User: The target is UPF0102 protein U2P91_02715, from Eubacteriales.
Target sequence: MKTHNLKKGKAGEALAVTFLENINHRICQMNYKKPSGEIDLITQDGDTLVFVEVKYRKNLDYGYPREAVNRAKQKRIAKTALWYLKEKQLDDVSVRFDVIEIYYGLDGEQVINHFENAFSF
Starting binder sequence: MRRRRRYNRIRARTEERNGGRYEVVVVITTVTEDDDDDEDEEEDTFYFVVEKPSEDTLWEALMLVIMLLLS

Modelled complex:
Amino acid sequence: MKTHNLKKGKAGEALAVTFLENINHRICQMNYKKPSGEIDLITQDGDTLVFVEVKYRKNLDYGYPREAVNRAKQKRIAKTALWYLKEKQLDDVSVRFDVIEIYYGLDGEQVINHFENAFSF
Amino acid sequence: MRRRRRYNRIRARTEERNGGRYEVVVVITTVTEDDDDDEDEEEDTFYFVVEKPSEDTLWEALMLVIMLLLS
């Protein structure tokens, strides 16, 4: 079994932006980085601030399972989200952590899966 | 296959208490809502007693709470 590196690409983030805008998210920030970690996209969905992780999944390779965001990664994202809240002075806010998964199907079609509320604090 | 909407509400504020001391109150709410308008809320409330709060005190308390919950 050959393991392919999942990596964030400029194209993948652009696809996620387009997808989220089509479902009425407003893009607030891209590639927000702090010593604690990195958040790929920060969006607004109505009154809820959404922290989005964008992942590539290798297409249907049975040796590469659908990968959840592990707890260590969740902690880094959550810590980084707190820095954003401080920076924007948001002391009364509803928040959500989403995952967007991108891959190409066996017939080459682009697939975007959106997992709302993939994890929480 | 039920649909549930789960999110967090974060509220942090400074309140004056009896005796002239202050508390920084951090409330983390996990809200679960399903399609029939039933709502479940779970709240974790944290209190910090301080003598002279500043703007940084509120954010330090919030960070402490979240780091504790994540530990």
């Amino acid at each position: 079994m050959k393991t392919h590196n999942l990596k964030k690409g400029k194209a993948g983030e652009a696809l996620a932006v387009t997808f989220l805008e089509n479902i009425n998210h407003r893009i607030c920030q891209m590639n927000y980085k702090k010593p604690s970690g990195e958040i790929d996209l920060i969006t607004q969905d109505g009154d809820t601030l959404v922290f989005v992780e964008v992942k590539y999944r290798k297409n249907l390779d049975y040796g590469y399972p659908r990968e959840a965001v592990n707890r260590a990664k969740q902690k880094r994202i959550a810590k980084t989200a707190l820095w954003y809240l401080k920076e924007k002075q948001l002391d009364d806010v509803s928040v959500r952590f989403d995952v967007i998964e991108i891959y190409y199907g066996l017939d080459g079609e682009q697939v975007i899966n959106h997992f709302e509320n993939a994890f929480s604090f | 296959m039920r649909r549930r909407r789960r999110y967090n509400r974060i509220r942090a504020r400074t309140e004056e208490r009896n005796g002239g001391r202050y508390e920084v109150v951090v409330v983390i709410t996990t809200v679960t809502e399903d399609d029939d308008d039933d709502e479940d809320e779970e709240e974790d409330t944290f209190y910090f007693v301080v003598e002279k709060p500043s703007e940084d005190t509120l954010w330090e308390a919030l960070m402490l709470v979240i780091m504790l919950l994540l530990s």

Model: Every structure and every binding outcome here is computed, not measured, so real experiments could turn out differently.

User: Start with Leu70 to Met, near the end of the binder's helix. Leu70 lies against the target's Ala78 and Phe121, and its backbone hydrogen-bonds to the target's Lys75. Can this substitution be regarded as beneficial for engagement of the target?

Model: Yes, it is predicted to be beneficial, and by a large margin, so Met70 is carried forward. The backbone hydrogen bond now goes to the target's Arg71, and the side chain reaches Arg71, Gln74 and Lys75 as well as Ala78 and Phe121. Nearby, the binder's Met63 gains contact with the target's Lys79. A likely reason is that methionine's long, flexible, greasy side chain covers more of this surface than leucine does.

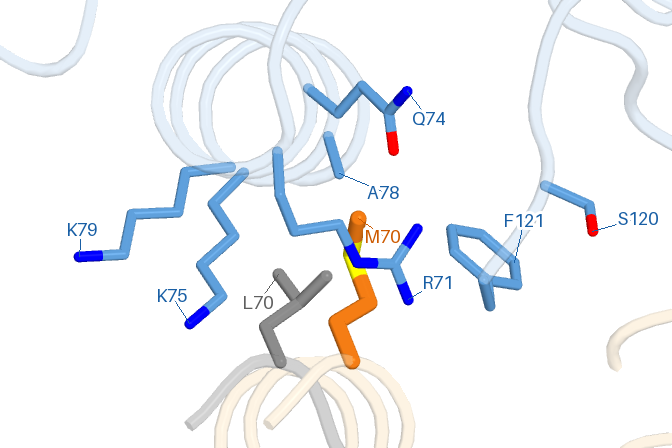
Leu70 (gray) and its replacement Met70 (orange) beside the target's Arg71, Gln74, Lys75, Ala78, Lys79, Ser120 and Phe121 (blue). These views use one predicted model apiece and draw its polar contacts as dashes; the discussion ignores those that don't recur across predictions.

User: Next is Ile10 to Lys, on the binder's first strand. Ile10 pairs backbone to backbone with the target's Val93, and its side chain nestles against Val95 and Phe121. Could you check whether this gives the target a stronger partner than the best design so far?

Model: No, a much weaker one is predicted, and Ile10 stays. The model no longer settles on a trustworthy way for this mutant to sit on the target, so there are no new contacts to read. The probable problem is a charged side chain placed where the target offers greasy valine and phenylalanine.

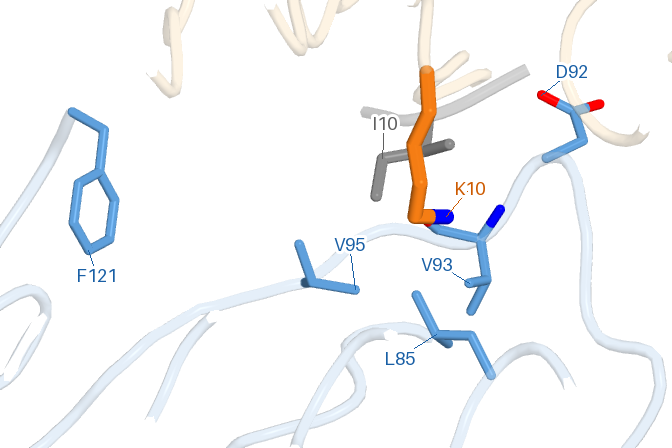
Ile10 to Lys, with the target's Leu85, Asp92, Val93, Val95 and Phe121.

User: Now a double mutant: Arg9 to Ile on the first strand and Trp59 to Glu on the helix. Arg9 forms a salt bridge with the target's Asp92 and touches Ser94. Trp59 covers Leu85, Lys86, Gln89, Leu90 and Asp91. Evaluate the pair: better binder, worse binder, or equivalent?

Model: Worse binder, by a wide margin, in the predictions; the design with Met70 remains the best so far. Again the modelled complex loses any dependable arrangement. Isoleucine cannot make the salt bridge, and glutamate lacks tryptophan's broad aromatic surface, so either loss could plausibly contribute. With both made at once, the blame cannot be divided.

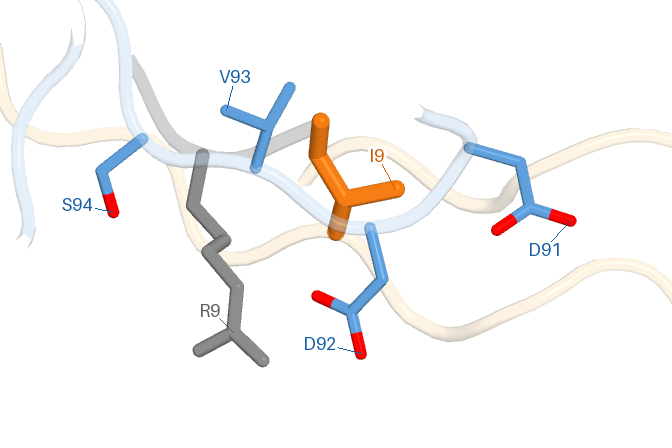
Arg9 to Ile, laid onto the earlier design's pose, near the target's Asp91, Asp92, Val93 and Ser94.

User: Take Ala12 to Lys, at the far end of the same strand. Ala12 contributes a backbone-to-backbone hydrogen bond with the target's Asp91 and little else. Assess whether the substitution damages binding to the target.

Model: It does; binding is predicted to suffer badly, and Ala12 is kept. Yet Lys12 retains the backbone hydrogen bond and adds side-chain contact with Asp91, an oppositely charged residue. Elsewhere, Arg9 gains a hydrogen bond to the target's Ser94 and Met63 touches Trp83, while Trp59 loses Gln89. These contacts don't explain so large a drop.

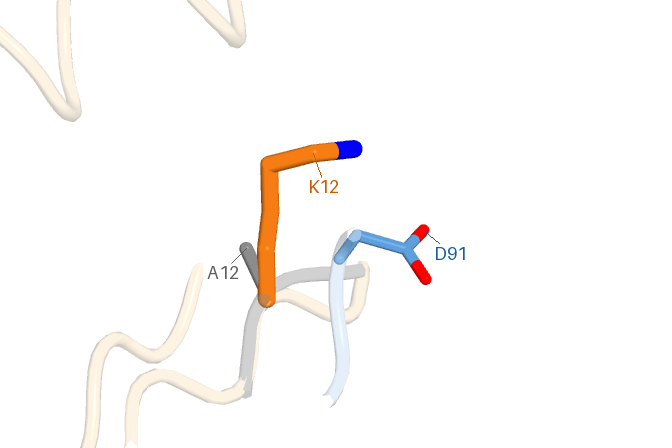
Ala12 to Lys, facing the target's Asp91.

User: Same position, different residue: Ala12 to Ile, starting again from the alanine with its backbone bond to the target's Asp91. Would this be predicted to strengthen how the binder grips the target?

Model: Yes, the modelled binding is plainly stronger, and Ile12 joins Met70 in the best design so far. Ile12 keeps the backbone bond and lays its side chain against Asp91, while Arg9 gives up its contact with the target's Ser94. Since Lys12 also reached Asp91, added contact alone can't be the reason. The predictions appear to prefer an uncharged, greasy side chain here, though the contacts don't show why.

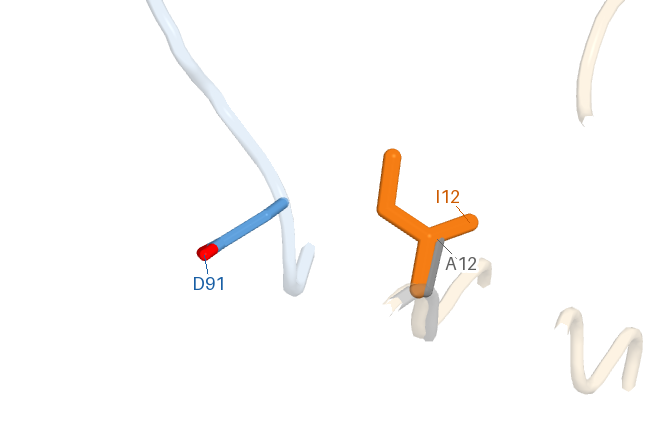
Ala12 to Ile, facing the target's Asp91.

User: Back to the helix, with Ile66 to Val. Ile66 sits against the target's Leu82 and Phe121. What is the expected binding outcome?

Model: Probably unchanged binding, so the best design so far keeps Ile66. Val66 meets the same two target residues. Valine is slightly smaller but just as greasy, which is likely why the swap makes so little difference.

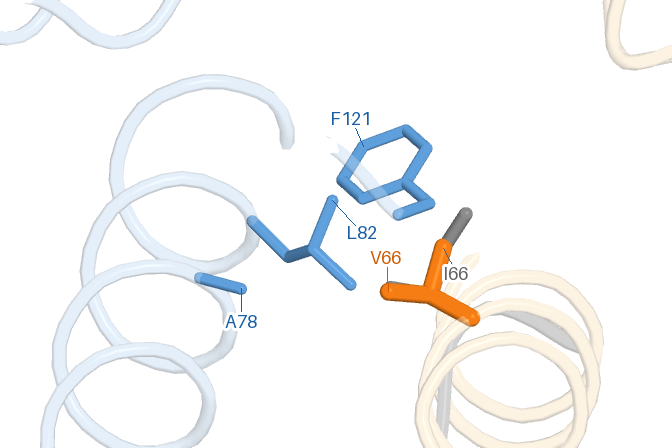
Ile66 to Val, with the target's Ala78, Leu82 and Phe121.

User: One turn earlier on the helix, consider Leu62 to Ala. Leu62 rests against the target's Leu82. Can the substitution be regarded as beneficial for engagement of the target?

Model: No, it is predicted to be detrimental, and Leu62 stays. Ala62 makes only marginal contact with Leu82. The binder's Trp59 picks up some contact with Leu82, but Ile12 loses its side-chain contact with the target's Asp91. Alanine is probably too small to replace the greasy surface that leucine provides.

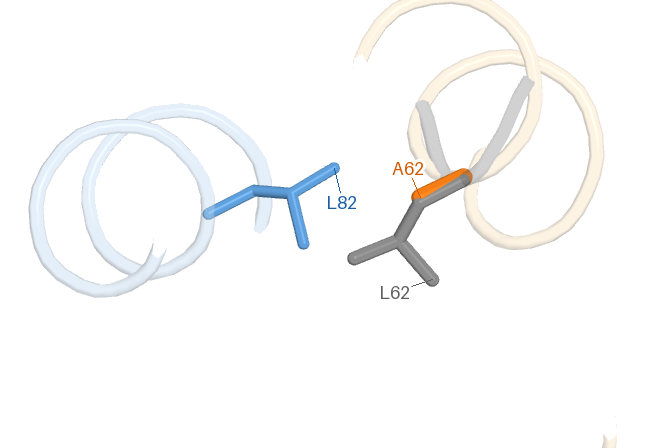
Leu62 to Ala, beside the target's Leu82.

User: Return to position 70, with Met70 to Val. Met70 touches the target's Arg71, Gln74, Lys75, Ala78 and Phe121, and its backbone hydrogen-bonds to Arg71. If you have time, could you check whether valine makes a stronger partner for the target than the best design so far?

Model: No, a far weaker one is predicted, so Met70 remains. The model finds no reliable placement for this mutant. Valine is greasy too, but much shorter than methionine, so it probably can't cover the same stretch of the target.

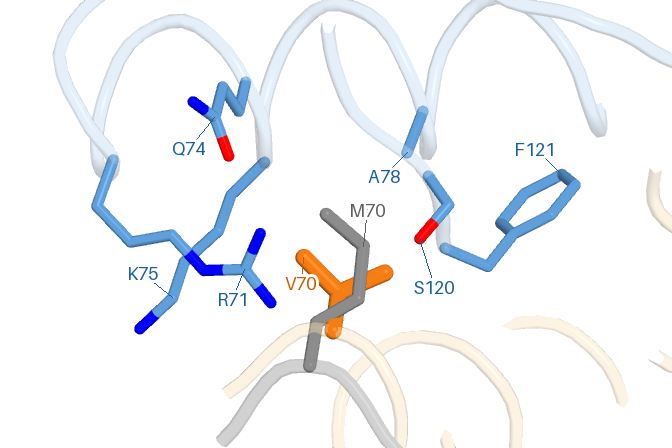
Met70 to Val, with the target's Arg71, Gln74, Lys75, Ala78, Ser120 and Phe121.

User: Another double mutant: Arg11 to Lys on the strand and Glu55 to Leu near the start of the helix. Arg11 lies along the target's Asp92, while Glu55 makes only slight contact with Gln89. Evaluate it: better binder, worse binder, or equivalent?

Model: Worse binder, according to the predictions, and neither substitution is kept. Lys11 still lies along Asp92, and Leu55 now touches the target's Lys86. The binder's Arg5 even gains a salt bridge with the target's Glu116, and Arg6 a backbone hydrogen bond to Asn117, although Ile12 loses its side-chain contact with Asp91. On balance the contacts don't account for the decline, and the two substitutions can't be separated.

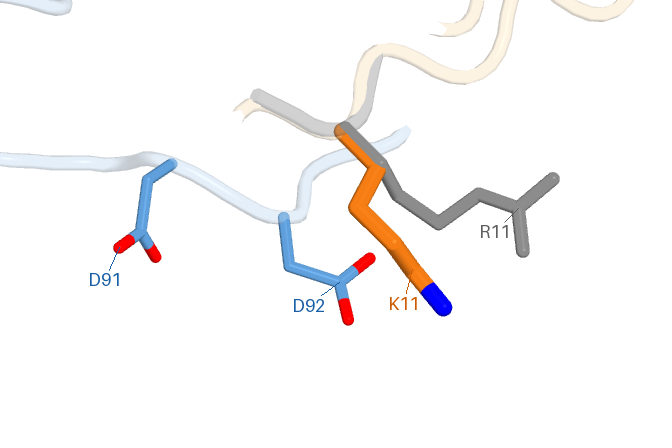
Arg11 to Lys, near the target's Asp91 and Asp92.

User: Position 66 again, this time Ile66 to Lys. The isoleucine still sits against the target's Leu82 and Phe121. Assess whether this damages binding to the target.

Model: It does; the predicted loss is large, and Ile66 is retained. No dependable modelled pose survives. Valine was tolerated at this position and lysine is not, which suggests that the spot beside Leu82 and Phe121 needs a greasy side chain and handles a charged one poorly.

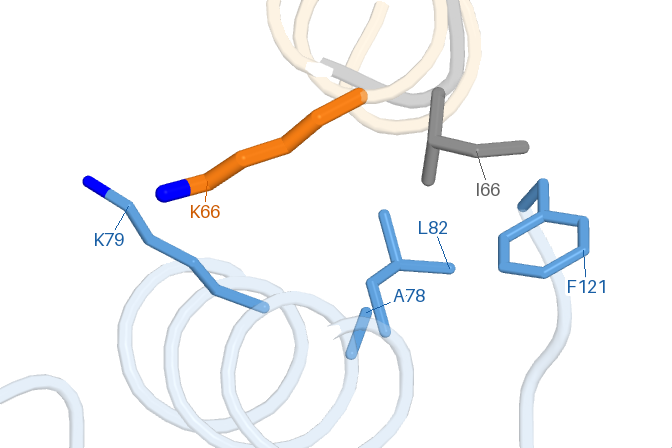
Ile66 to Lys, laid onto the earlier design's pose, with the target's Ala78, Lys79, Leu82 and Phe121.

User: Now both ends of the binder: Arg3 to Ala and Ser71 to Glu. Arg3 brushes the target's Glu116, and Ser71 brushes Lys75. Would this double mutant be expected to strengthen how the binder grips the target?

Model: No, predicted binding stays roughly where it was, and the best design so far is unchanged. Ala3 has no lasting contact with the target, and Glu71 still only grazes Lys75 despite their opposite charges. Both original contacts were slight, so there was probably little to lose.

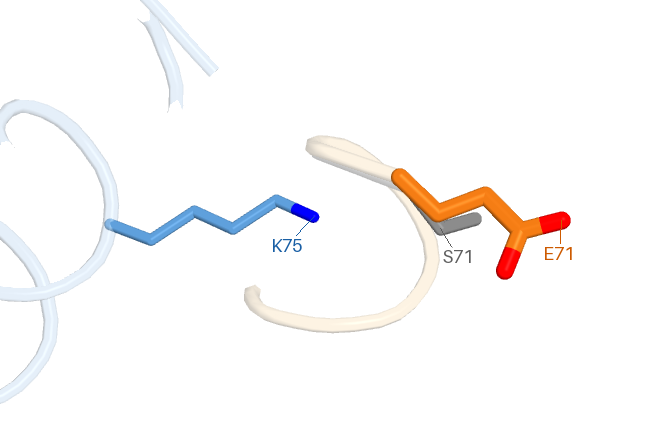
Ser71 to Glu, beside the target's Lys75.

User: Next, Tyr7 to Gln on the first strand. Tyr7 lies against the target's Ser94. What is the expected binding outcome?

Model: Probably diminished binding, so Tyr7 stays. Gln7 gives up Ser94 and forms a hydrogen bond with the target's Thr48 instead, while the binder's Arg6 gains a backbone hydrogen bond to Asn117. The new polar contacts evidently don't make up for the tyrosine in the model, perhaps because glutamine lacks its large aromatic ring.

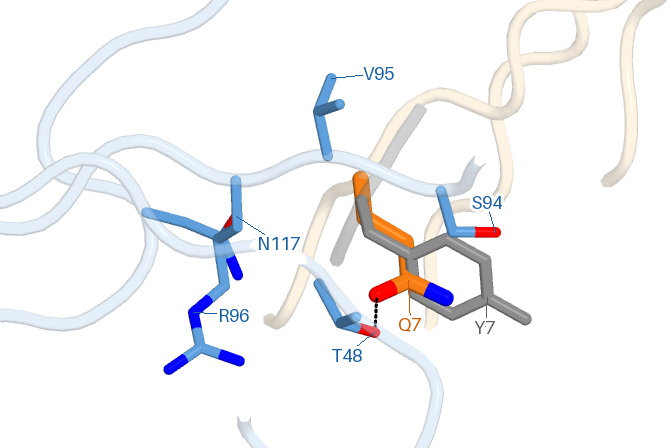
Tyr7 to Gln, with the target's Thr48, Ser94, Val95, Arg96 and Asn117.

User: Two on the helix together: Trp59 to Phe and Met63 to Glu. Trp59 covers the target's Leu85, Lys86, Gln89, Leu90 and Asp91, and Met63 touches Lys79 and Leu82. Can this pair be regarded as beneficial for engagement of the target?

Model: No, the pair is predicted to be detrimental, and both original residues stay. Phe59 still meets Leu85, Lys86 and Gln89 but no longer reaches Leu90 or Asp91. Glu63 forms a salt bridge with Lys79 and keeps its contact with Leu82. The smaller aromatic ring at 59 may be the costly part, but this mutant alone can't show that.

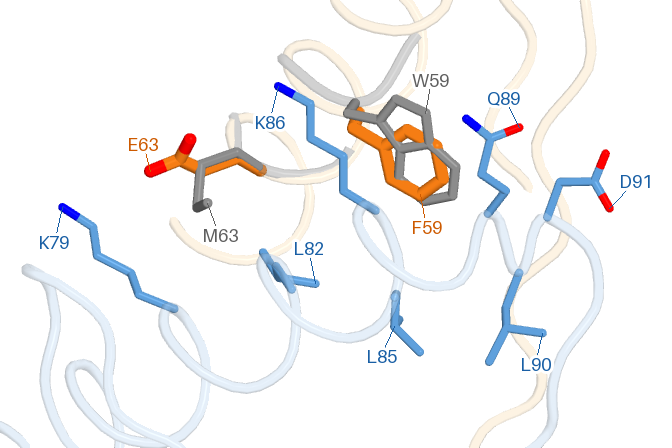
Trp59 to Phe and Met63 to Glu, with the target's Lys79, Leu82, Leu85, Lys86, Gln89, Leu90 and Asp91.

User: Two bulky aromatics at once: Ile10 to Trp and Met70 to Tyr. Ile10 pairs with the target's Val93 and fits against Val95 and Phe121; Met70 spans Arg71 to Ala78 and also meets Phe121. Could you check whether this makes a stronger partner for the target than the best design so far?

Model: No, a far weaker one is predicted, and Ile10 and Met70 both remain. The model offers no arrangement worth trusting. Large, rigid rings may fit poorly where slimmer greasy side chains sat, but the result doesn't say which of the two matters more.

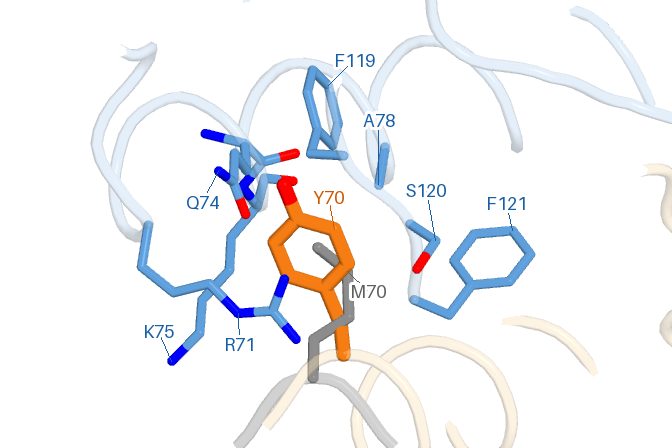
Met70 to Tyr, laid onto the earlier design's pose, with the target's Arg71, Gln74, Lys75, Ala78, Phe119, Ser120 and Phe121.

User: Tyr7 once more, now to Leu. The tyrosine's contact is with the target's Ser94. Evaluate the substitution: better binder, worse binder, or equivalent?

Model: Worse binder, in the predictions, so Tyr7 is kept. Leu7 has only faint contact with the target's Thr48, Val95 and Asn117. Neither a polar glutamine nor a greasy leucine replaces the tyrosine, which hints that its aromatic ring, its hydroxyl or both matter here.

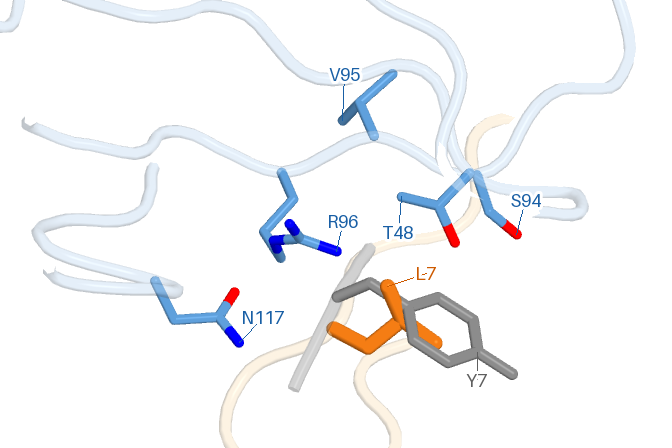
Tyr7 to Leu, with the target's Thr48, Ser94, Val95, Arg96 and Asn117.

User: Another pair: Asn8 to Gln on the strand and Met63 to Glu on the helix. Asn8 pairs backbone to backbone with the target's Val95 and touches Phe121; Met63 touches Lys79 and Leu82. Assess whether this damages binding to the target.

Model: It doesn't; binding is predicted to improve plainly, and both substitutions enter the best design so far. Gln8 keeps the pairing with Val95 and the contact with Phe121, and its side chain adds a hydrogen bond to Phe121's backbone. Glu63 forms a salt bridge with Lys79 while still touching Leu82. Both gains are sensible chemistry, but the credit belongs to the pair, as neither is tested alone.

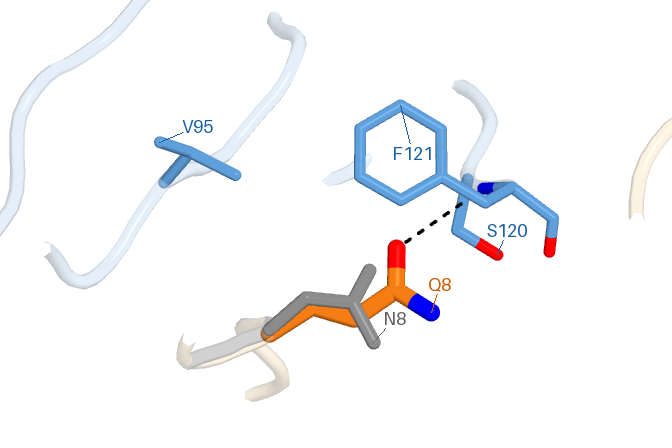
Asn8 to Gln, with the target's Val95, Ser120 and Phe121.

User: From that design, Arg4 to Glu on the strand and Trp59 to His on the helix. Arg4 has no lasting contact with the target, while Trp59 covers Leu85, Lys86, Gln89 and Leu90. Would this be predicted to strengthen how the binder grips the target?

Model: No, the modelled grip is far weaker, and neither substitution is kept. Glu4 still has no lasting contact. His59 touches the target's Leu82, Trp83 and Lys86 but gives up Leu85, Gln89 and Leu90, and the binder's Met67 gains contact with Lys75. Histidine's smaller, more polar ring is a plausible culprit, though a contribution from the charge reversal at position 4 can't be excluded.

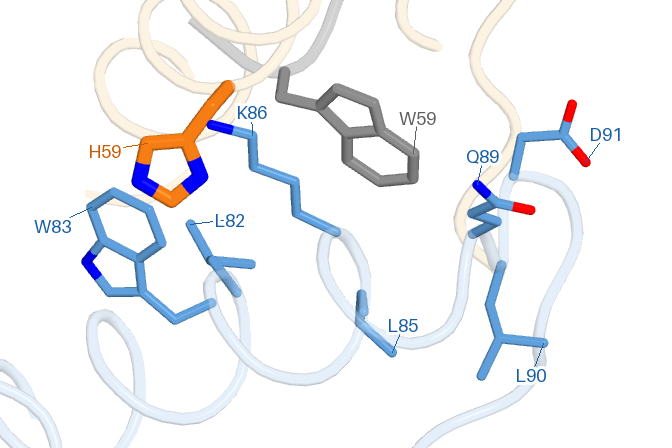
Trp59 to His, with the target's Leu82, Trp83, Leu85, Lys86, Gln89, Leu90 and Asp91.

User: And Met70 to Ile? The methionine touches the target's Arg71, Gln74, Lys75, Ala78 and Phe121, with its backbone hydrogen-bonded to Arg71. What is the expected binding outcome?

Model: Probably diminished binding, so Met70 stays. Ile70 still meets Lys75, Ala78 and Phe121, but contact with Gln74 and Arg71 disappears, along with the backbone hydrogen bond. The binder's Ile10 also loses the target's Val95. Isoleucine is greasy but shorter than methionine, which probably limits its reach.

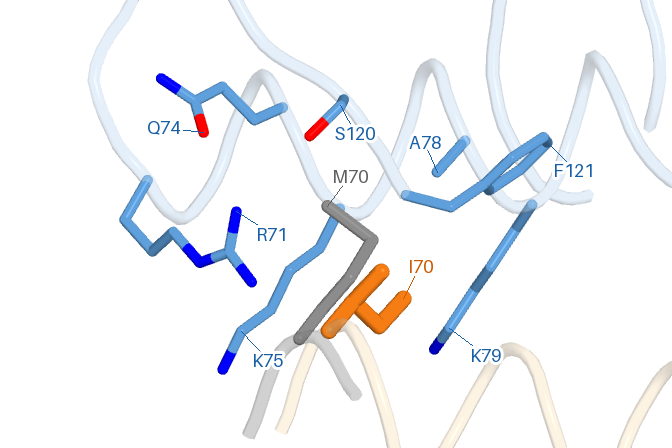
Met70 to Ile, with the target's Arg71, Gln74, Lys75, Ala78, Lys79, Ser120 and Phe121.

User: Which design comes out on top overall?

Model: The one combining Met70, Ile12, Gln8 and Glu63, which is predicted to bind far better than the starting design, with a confidently modelled interface.
Final binder sequence: MRRRRRYQRIRIRTEERNGGRYEVVVVITTVTEDDDDDEDEEEDTFYFVVEKPSEDTLWEALELVIMLLMS

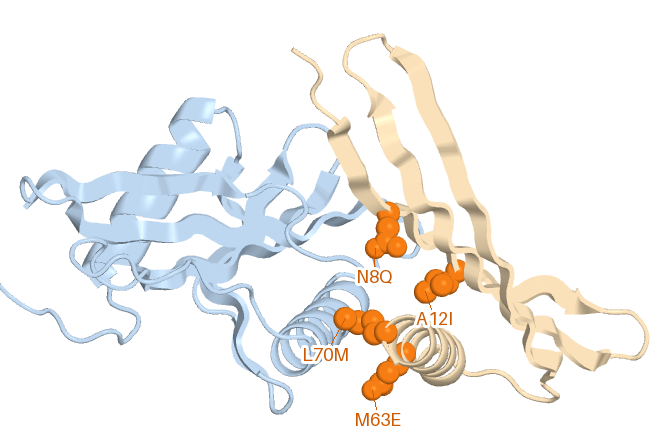
The whole final complex, with the target in pale blue, the binder in pale orange, and the side chains that differ from the start as orange spheres.

User: So what does this target want from a binder?

Model: The predictions favor a strand and a helix working together. On the strand, residues 8, 10 and 12 pair with the backbone of the target's Val95, Val93 and Asp91. Position 10 favors isoleucine against Val95 and Phe121; lysine there is predicted to be ruinous, and tryptophan fails in company with Tyr70. Position 12 favors isoleucine over alanine, and alanine far over lysine. Position 7 favors tyrosine over glutamine or leucine.

On the helix, positions 62 and 66 call for greasy side chains against the target's Leu82, with 66 also meeting Phe121. Leucine beats alanine at 62; isoleucine and valine are equivalent at 66, where lysine fails badly. Position 70 favors a long, flexible methionine over leucine, isoleucine or valine. Tryptophan looks best at 59, but glutamate, phenylalanine and histidine were each modelled alongside another substitution, so that lesson is less certain.

Polar side chains can help at the edges of this greasy core. Gln8, bonding to Phe121's backbone, and Glu63, bridging to Lys79, are favored as a pair. Arg9, opposite Asp92, is worth keeping, though its loss was seen only together with that of Trp59. The binder's two ends, at 3 and 71, appear tolerant.

What the predictions advise against is lysine at positions 10, 12 or 66, and trimming the side chains at 62 or 70. They also carry a caution: a new hydrogen bond or salt bridge does not guarantee better predicted binding if it costs a well-placed greasy or aromatic contact.